The target is the DUF6841 domain-containing protein from Propionibacteriaceae.

Target sequence: MTFENAEIYGHLSTHAAALESFDAERATELYGIPATILTDESTSVAQTRDELVTLLARTFDKLQRLGLGSVGSELLEVSPLSERLARVRVRWIYHDKNGTVITAISYIYVVRRDDNGVLRAYVALPLEENDKLARSAKRRGISFAD

Starting minibinder: GYEEERRRLYGEQLRASRRFLRAFLALMAAQAARTATEEARDEVERLLREYMRREHRYLRHVM

Backbone model:
Amino acid sequence: MTFENAEIYGHLSTHAAALESFDAERATELYGIPATILTDESTSVAQTRDELVTLLARTFDKLQRLGLGSVGSELLEVSPLSERLARVRVRWIYHDKNGTVITAISYIYVVRRDDNGVLRAYVALPLEENDKLARSAKRRGISFAD
Amino acid sequence: GYEEERRRLYGEQLRASRRFLRAFLALMAAQAARTATEEARDEVERLLREYMRREHRYLRHVM
């Protein structure tokens, strides 16, 4: 099979570790460039890794303010689209430092295996992320505007 | 009680996740060095199954 679960889980776990250390530069390794991030509210395209660092750091800062301690991932679907392309659905589960769930956010990724065999996500769809983070902040009495 | 069991299950899935990640990263390094073995690949697969099983139990408890 062109897309093995262990490889995908390995990349997800590596990304989770980067998030747990709030290391946005390391987190860009999940992505290919240009990277496209689409929500109901916006479209964003990072043409460079530095631009992607800036985009990812915004979410990382919010999770840090929410008291993020660890990140779990649940691989919900891997749907091959072609020999080199797949749609991947992941549920990211964010825990505080006590292990209590802060929130869970579903992502849909389009991943591509490049000419060198490297698997990266070129499209990401964070589903309801802004709403879920805002609700979590409200429950915890936290403001992102500060 | 519920909270005690939640903490136990959380700790178990977290340790399993970390064992999997460590083995995965070691396998990637071995592949880059052209020293990867079938035993290393099998170990990564075994650790993934353990992590998934522990995660499932934890999520059933909290979700």

All structures and outcomes here are computed, so each verdict comes from a model of the interface and none from an experiment.

Problem: What does L25F, in the binder's first helix, do to the starting design?

Solution: Predicted affinity falls sharply. Leu25 only grazes target Thr14, and with Phe the binder can no longer be placed reliably. The ring may be too bulky, but so faint a contact does not explain the loss. The starting design remains the parent, the best design so far.

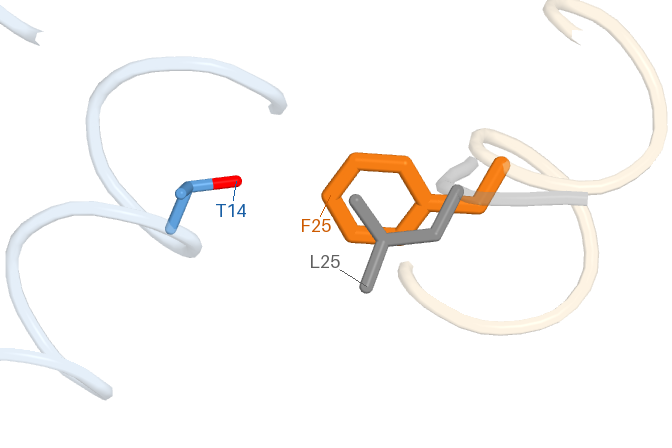
L25F beside target Thr14, with the old side chain gray, the new one orange and target residues blue. Here and below, any dashes link polar atoms that lie close in one sampled model; a bond that most other predictions lack is treated as absent in the text.

Problem: How does L48R, in the second helix, compare with the parent?

Solution: Predicted affinity is about the same. Leu48 rests against Ala6 and Tyr9 of a target helix. Arg keeps these contacts and reaches target Asn5, its long carbon stem probably standing in for Leu. Binder Glu45 also ceases to sit near the similarly charged target Glu4, with no net benefit. The edit is not kept.

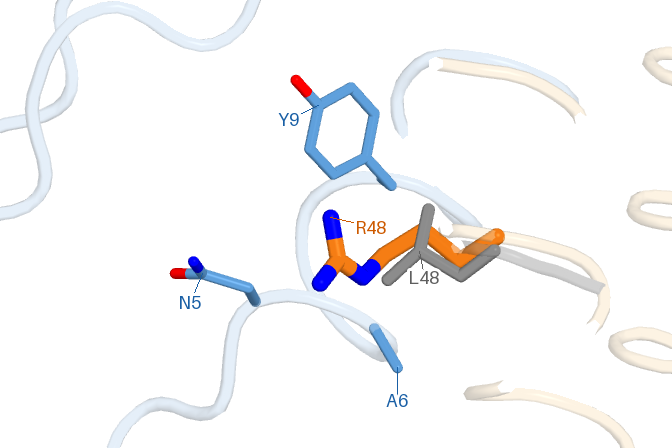
L48R with target Asn5, Ala6 and Tyr9.

Problem: What happens with F24Q, in the first helix?

Solution: There is a large fall in predicted affinity. Phe24 lies over target Gly10, where the absence of a side chain lets a flat ring approach the helix closely. Polar, flexible Gln probably cannot cover that patch, and the modelled binding mode becomes uncertain. The parent stays.

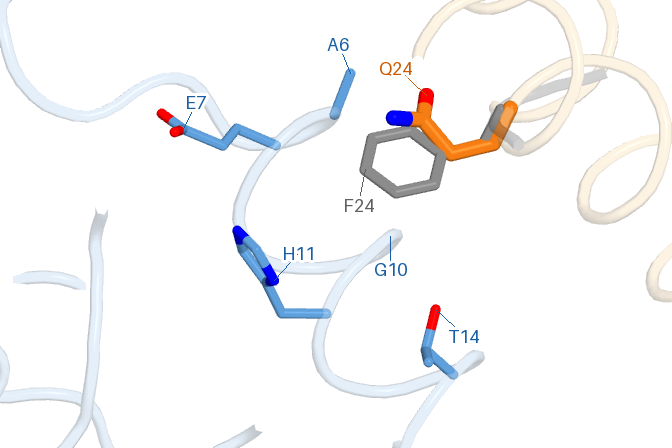
F24Q laid onto the parent's pose, with target Ala6, Glu7, Gly10, His11 and Thr14.

Problem: What is the effect of F20L, one helical turn earlier?

Solution: Predicted affinity falls steeply. Phe20 sits against target Tyr9, Gly10 and Ser13, and the Leu variant has no dependable docked structure. Leu is also hydrophobic, so the ring's size and shape seem to matter. Phe20 is retained.

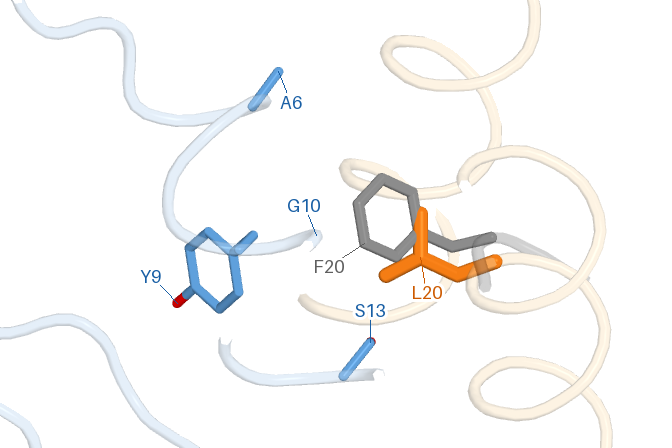
F20L with target Ala6, Tyr9, Gly10 and Ser13.

Problem: How does M52R, in the second helix, fare?

Solution: Predicted affinity rises. Both Met and Arg lie against target Tyr9, so the contacts do not explain the gain. A positive charge may suit the neighbourhood of target Glu74, though no salt bridge appears in this variant. It becomes the parent.

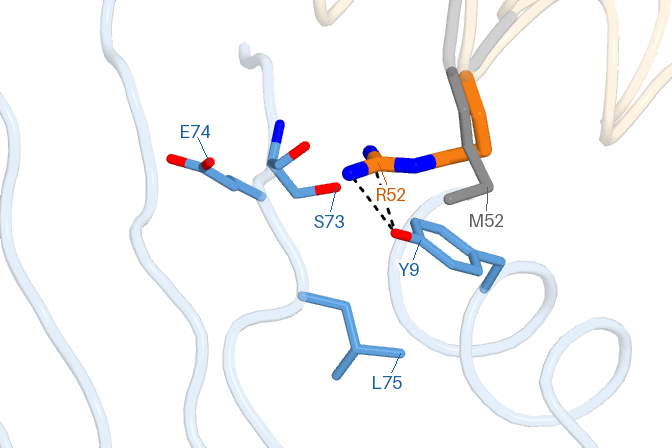
M52R with target Tyr9, Ser73, Glu74 and Leu75.

Problem: What follows from Y10G, in the first helix?

Solution: The variant's predicted affinity falls a long way. Binder Tyr10 hydrogen-bonds to target Ser70 and leans on target His95 and Gly99. Gly removes the whole side chain and tends to destabilize helices, and either effect could explain why the model no longer settles on a complex. The edit is dropped.

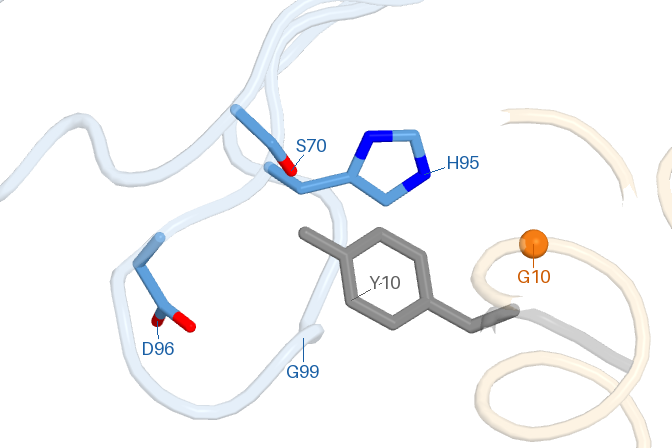
Y10G with target Ser70, His95, Asp96 and Gly99.

Problem: What does R6N, near the binder's amino terminus, do?

Solution: It makes predicted affinity fall sharply. Arg6 hydrogen-bonds to the backbone of Asn98 and Gly99 in a target loop. Asn can donate hydrogen bonds too, but is uncharged and probably too short to reach. The binder's placement becomes unreliable, and Arg6 stays.

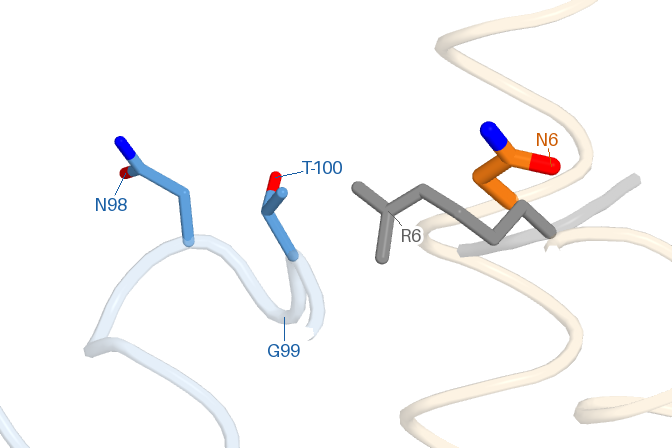
R6N with target Asn98, Gly99 and Thr100.

Problem: How does the parent respond to E55Y, in the second helix?

Solution: Predicted affinity rises greatly. Glu55 hydrogen-bonds to the backbone of target Ser73, whereas Tyr covers Gly72 on that strand and hydrogen-bonds to target His95. Elsewhere, binder Arg52 gains a salt bridge and binder His56 a hydrogen bond, both with target Glu74. Binder Tyr10 settles against target Ser70, while binder Arg6 loses its bond to target Gly99.

The ring likely suits the exposed glycine, and removing a negative charge may ease the approach to Glu74. This variant is the new parent.

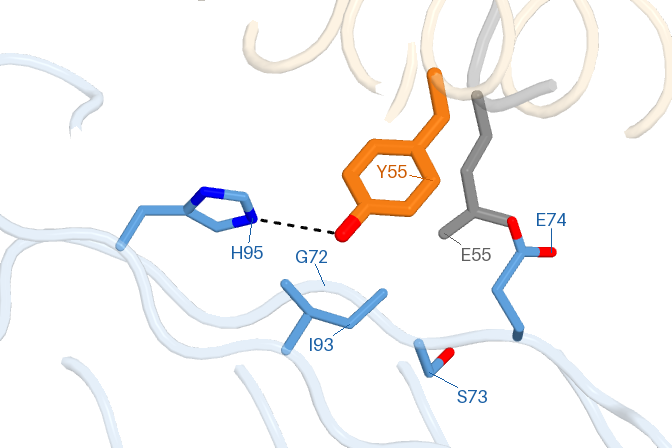
E55Y with target Gly72, Ser73, Glu74, Ile93 and His95.

Problem: What changes with L21Q, in the first helix?

Solution: Predicted affinity holds roughly level. Leu21 nestles against target Ser13 and Thr14, while Gln only brushes these and target Ala17 and Arg26. This partly polar patch apparently does not require snug hydrophobic contact. The parent is unchanged.

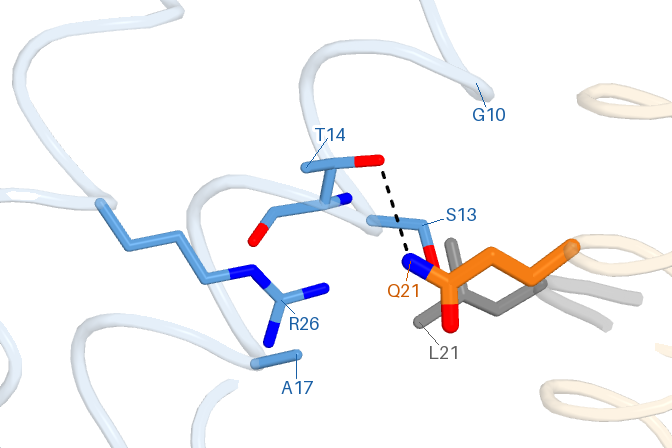
L21Q with target Gly10, Ser13, Thr14, Ala17 and Arg26.

Problem: What is the result of F24L, in the same helix?

Solution: Predicted affinity falls heavily. In this parent Phe24 touches target Glu7 and Gly10, and with Leu the docking is uncertain. Since neither Gln nor Leu replaces it, the broad ring probably supplies something that hydrophobicity alone does not. Phe24 stays.

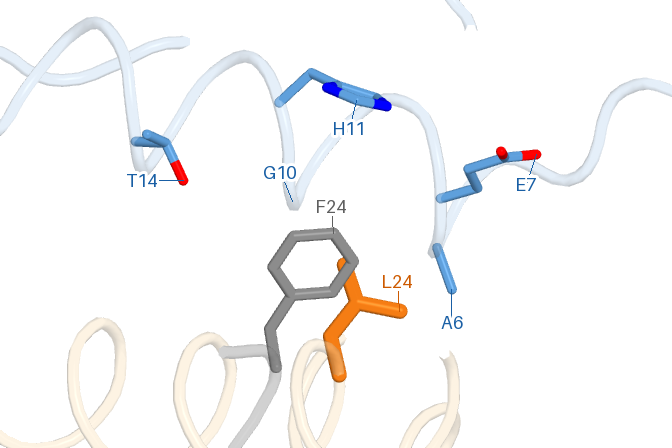
F24L with target Ala6, Glu7, Gly10, His11 and Thr14.

Problem: What happens when R52M restores the starting residue?

Solution: A large fall in predicted affinity follows. Arg52 now lies along target Tyr9, hydrogen-bonds to it and to the target Ser73 backbone, and pairs with target Glu74. Met keeps only the nonpolar contact with Tyr9. The loss exceeds the earlier gain from M52R, suggesting that Arg matters more once Tyr55 is present. Arg52 is kept.

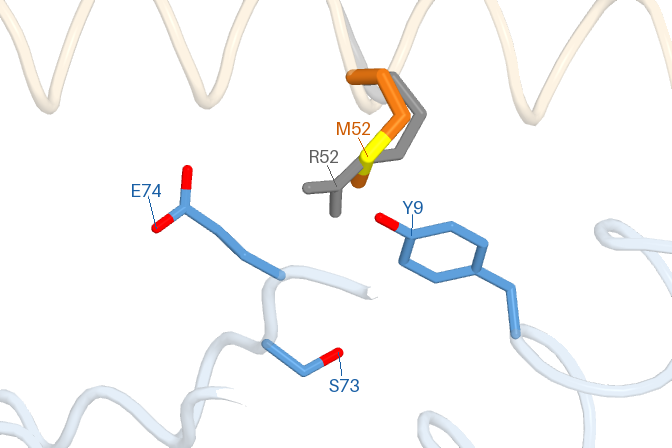
R52M with target Tyr9, Ser73 and Glu74.

Problem: How does Y55W, a change to a larger ring, compare?

Solution: Predicted affinity falls. Trp still covers target Gly72, presses against target Ile93 and His95, and hydrogen-bonds to target Glu74, but it lacks Tyr's hydrogen bond to His95. That bond, or the fit of the smaller ring, may be worth more than the wider contact. Tyr55 remains.

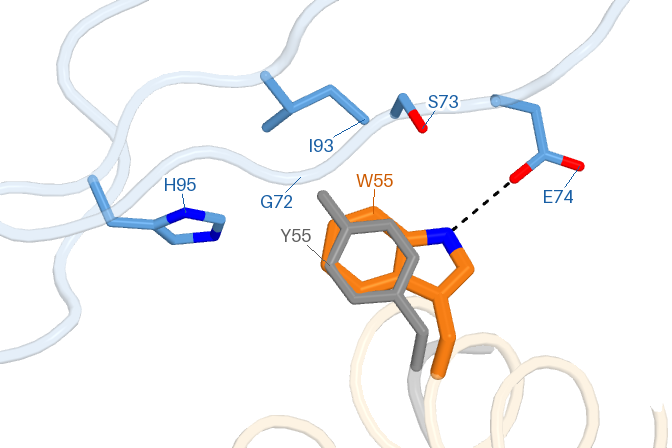
Y55W with target Gly72, Ser73, Glu74, Ile93 and His95.

Problem: What does F20L do in a parent carrying M52R + E55Y?

Solution: Again predicted affinity falls steeply. Where Phe meets target Tyr9, Gly10 and Ser13, Leu merely skims Ser13. Binder Arg52 loses its hydrogen bonds to target Tyr9 and Ser73, and binder Tyr10 its packing against target Ser70, although binder Tyr51 gains a bond to the Ser73 backbone. Phe20 thus seems to help seat the wider interface, and it stays.

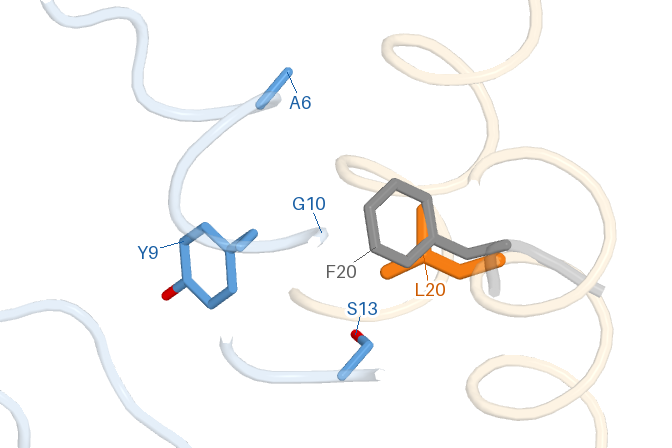
F20L with target Ala6, Tyr9, Gly10 and Ser13.

Problem: What comes of R52Q, which puts a neutral polar residue in place of Arg?

Solution: With Gln, predicted affinity falls. It makes only glancing contact with target Tyr9 and forms none of Arg's polar links to target Tyr9, Ser73 and Glu74. Together with the Met result, this suggests a need for both reach and positive charge. The parent stands.

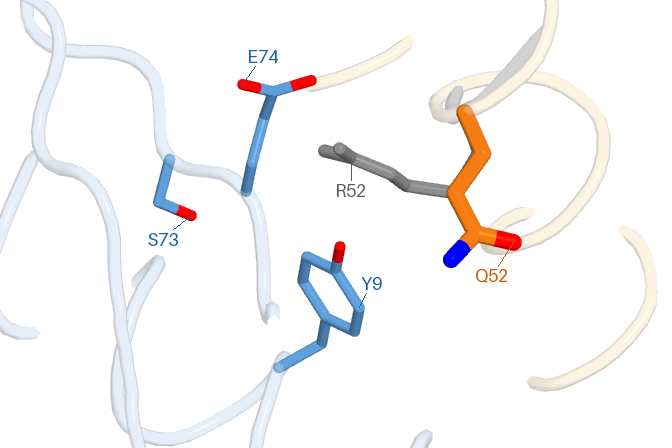
R52Q with target Tyr9, Ser73 and Glu74.

Problem: What is the effect of E45R, a charge reversal in the second helix?

Solution: Predicted affinity rises. Glu45 hardly reaches target Ala6, whereas Arg lies against Glu4 in a target loop and forms a salt bridge with it. Offering this acidic residue an opposite charge probably accounts for the gain. The variant becomes the parent.

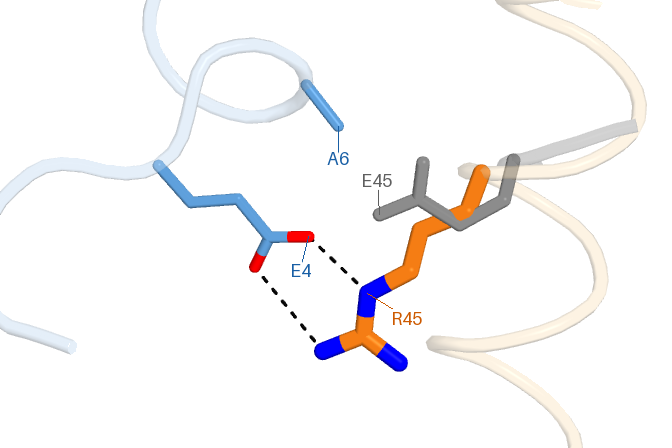
E45R with target Glu4 and Ala6.

Problem: How does F24L fare with Arg45 in place?

Solution: Predicted affinity falls sharply once more. Phe24 here spans target Glu7, Gly10 and His11, and the Leu variant cannot be positioned with confidence. The added salt bridge apparently cannot make up for the missing ring, so the edit is discarded.

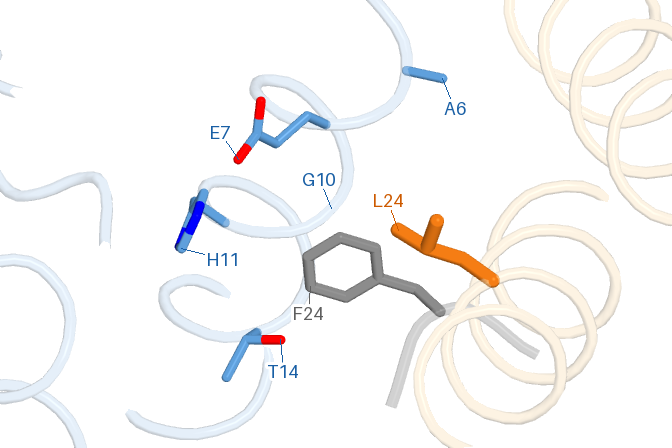
F24L with target Ala6, Glu7, Gly10, His11 and Thr14.

Problem: What does Q13F, in the first helix, do?

Solution: Predicted affinity is essentially unchanged. Gln13 has no consistent partner, and Phe only grazes target Ser70, Val71 and Gly72. Binder Tyr10 gains a hydrogen bond to target Ser70 and contact with target Gly99, and binder Tyr55 moves against target His95. However, binder Arg52 and His56 lose their links to target Glu74. These shifts may cancel out, and the edit is not kept.

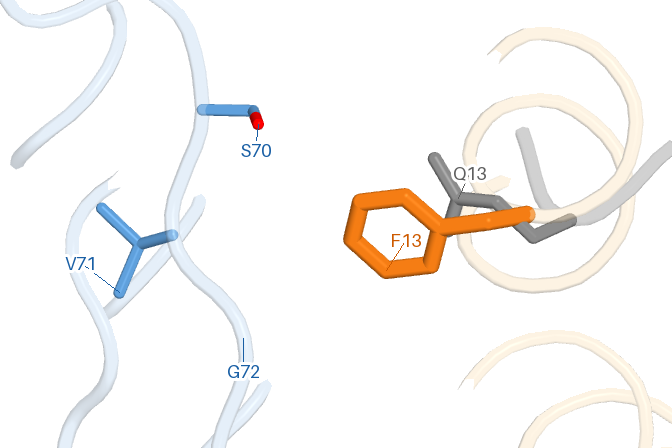
Q13F with target Ser70, Val71 and Gly72.

The best design carries E45R + M52R + E55Y. Its modelled interface is confident, and its predicted affinity is far above that of the starting design.

Final sequence: GYEEERRRLYGEQLRASRRFLRAFLALMAAQAARTATEEARDEVRRLLREYRRRYHRYLRHVM

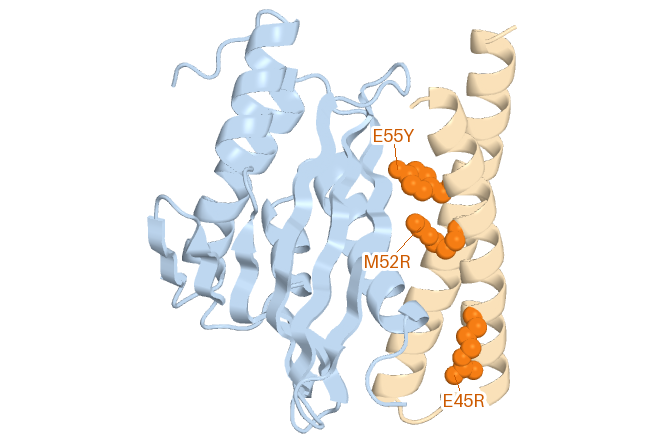
The whole final complex, with the target pale blue, the binder pale orange and the side chains that differ from the start as orange spheres.

The predictions favor a binder that lays aromatic rings over this target's exposed glycines. Phe20 and Phe24 cover the target helix around Gly10, while Tyr55 covers target Gly72 and hydrogen-bonds to target His95. They also favor long, positive side chains facing acidic residues: Arg45 for target Glu4, and Arg52 for target Glu74 and nearby Tyr9 and Ser73. Binder Arg6 and Tyr10 are worth preserving to hold the region around target Asn98 and Ser70.

Binder positions 13, 21 and 48 each tolerate the substitution tried, without gain. The predictions argue against smaller side chains at 6, 10, 20 and 24, Phe at 25, Met or Gln at 52, Trp at 55, and Glu at 45 or 55.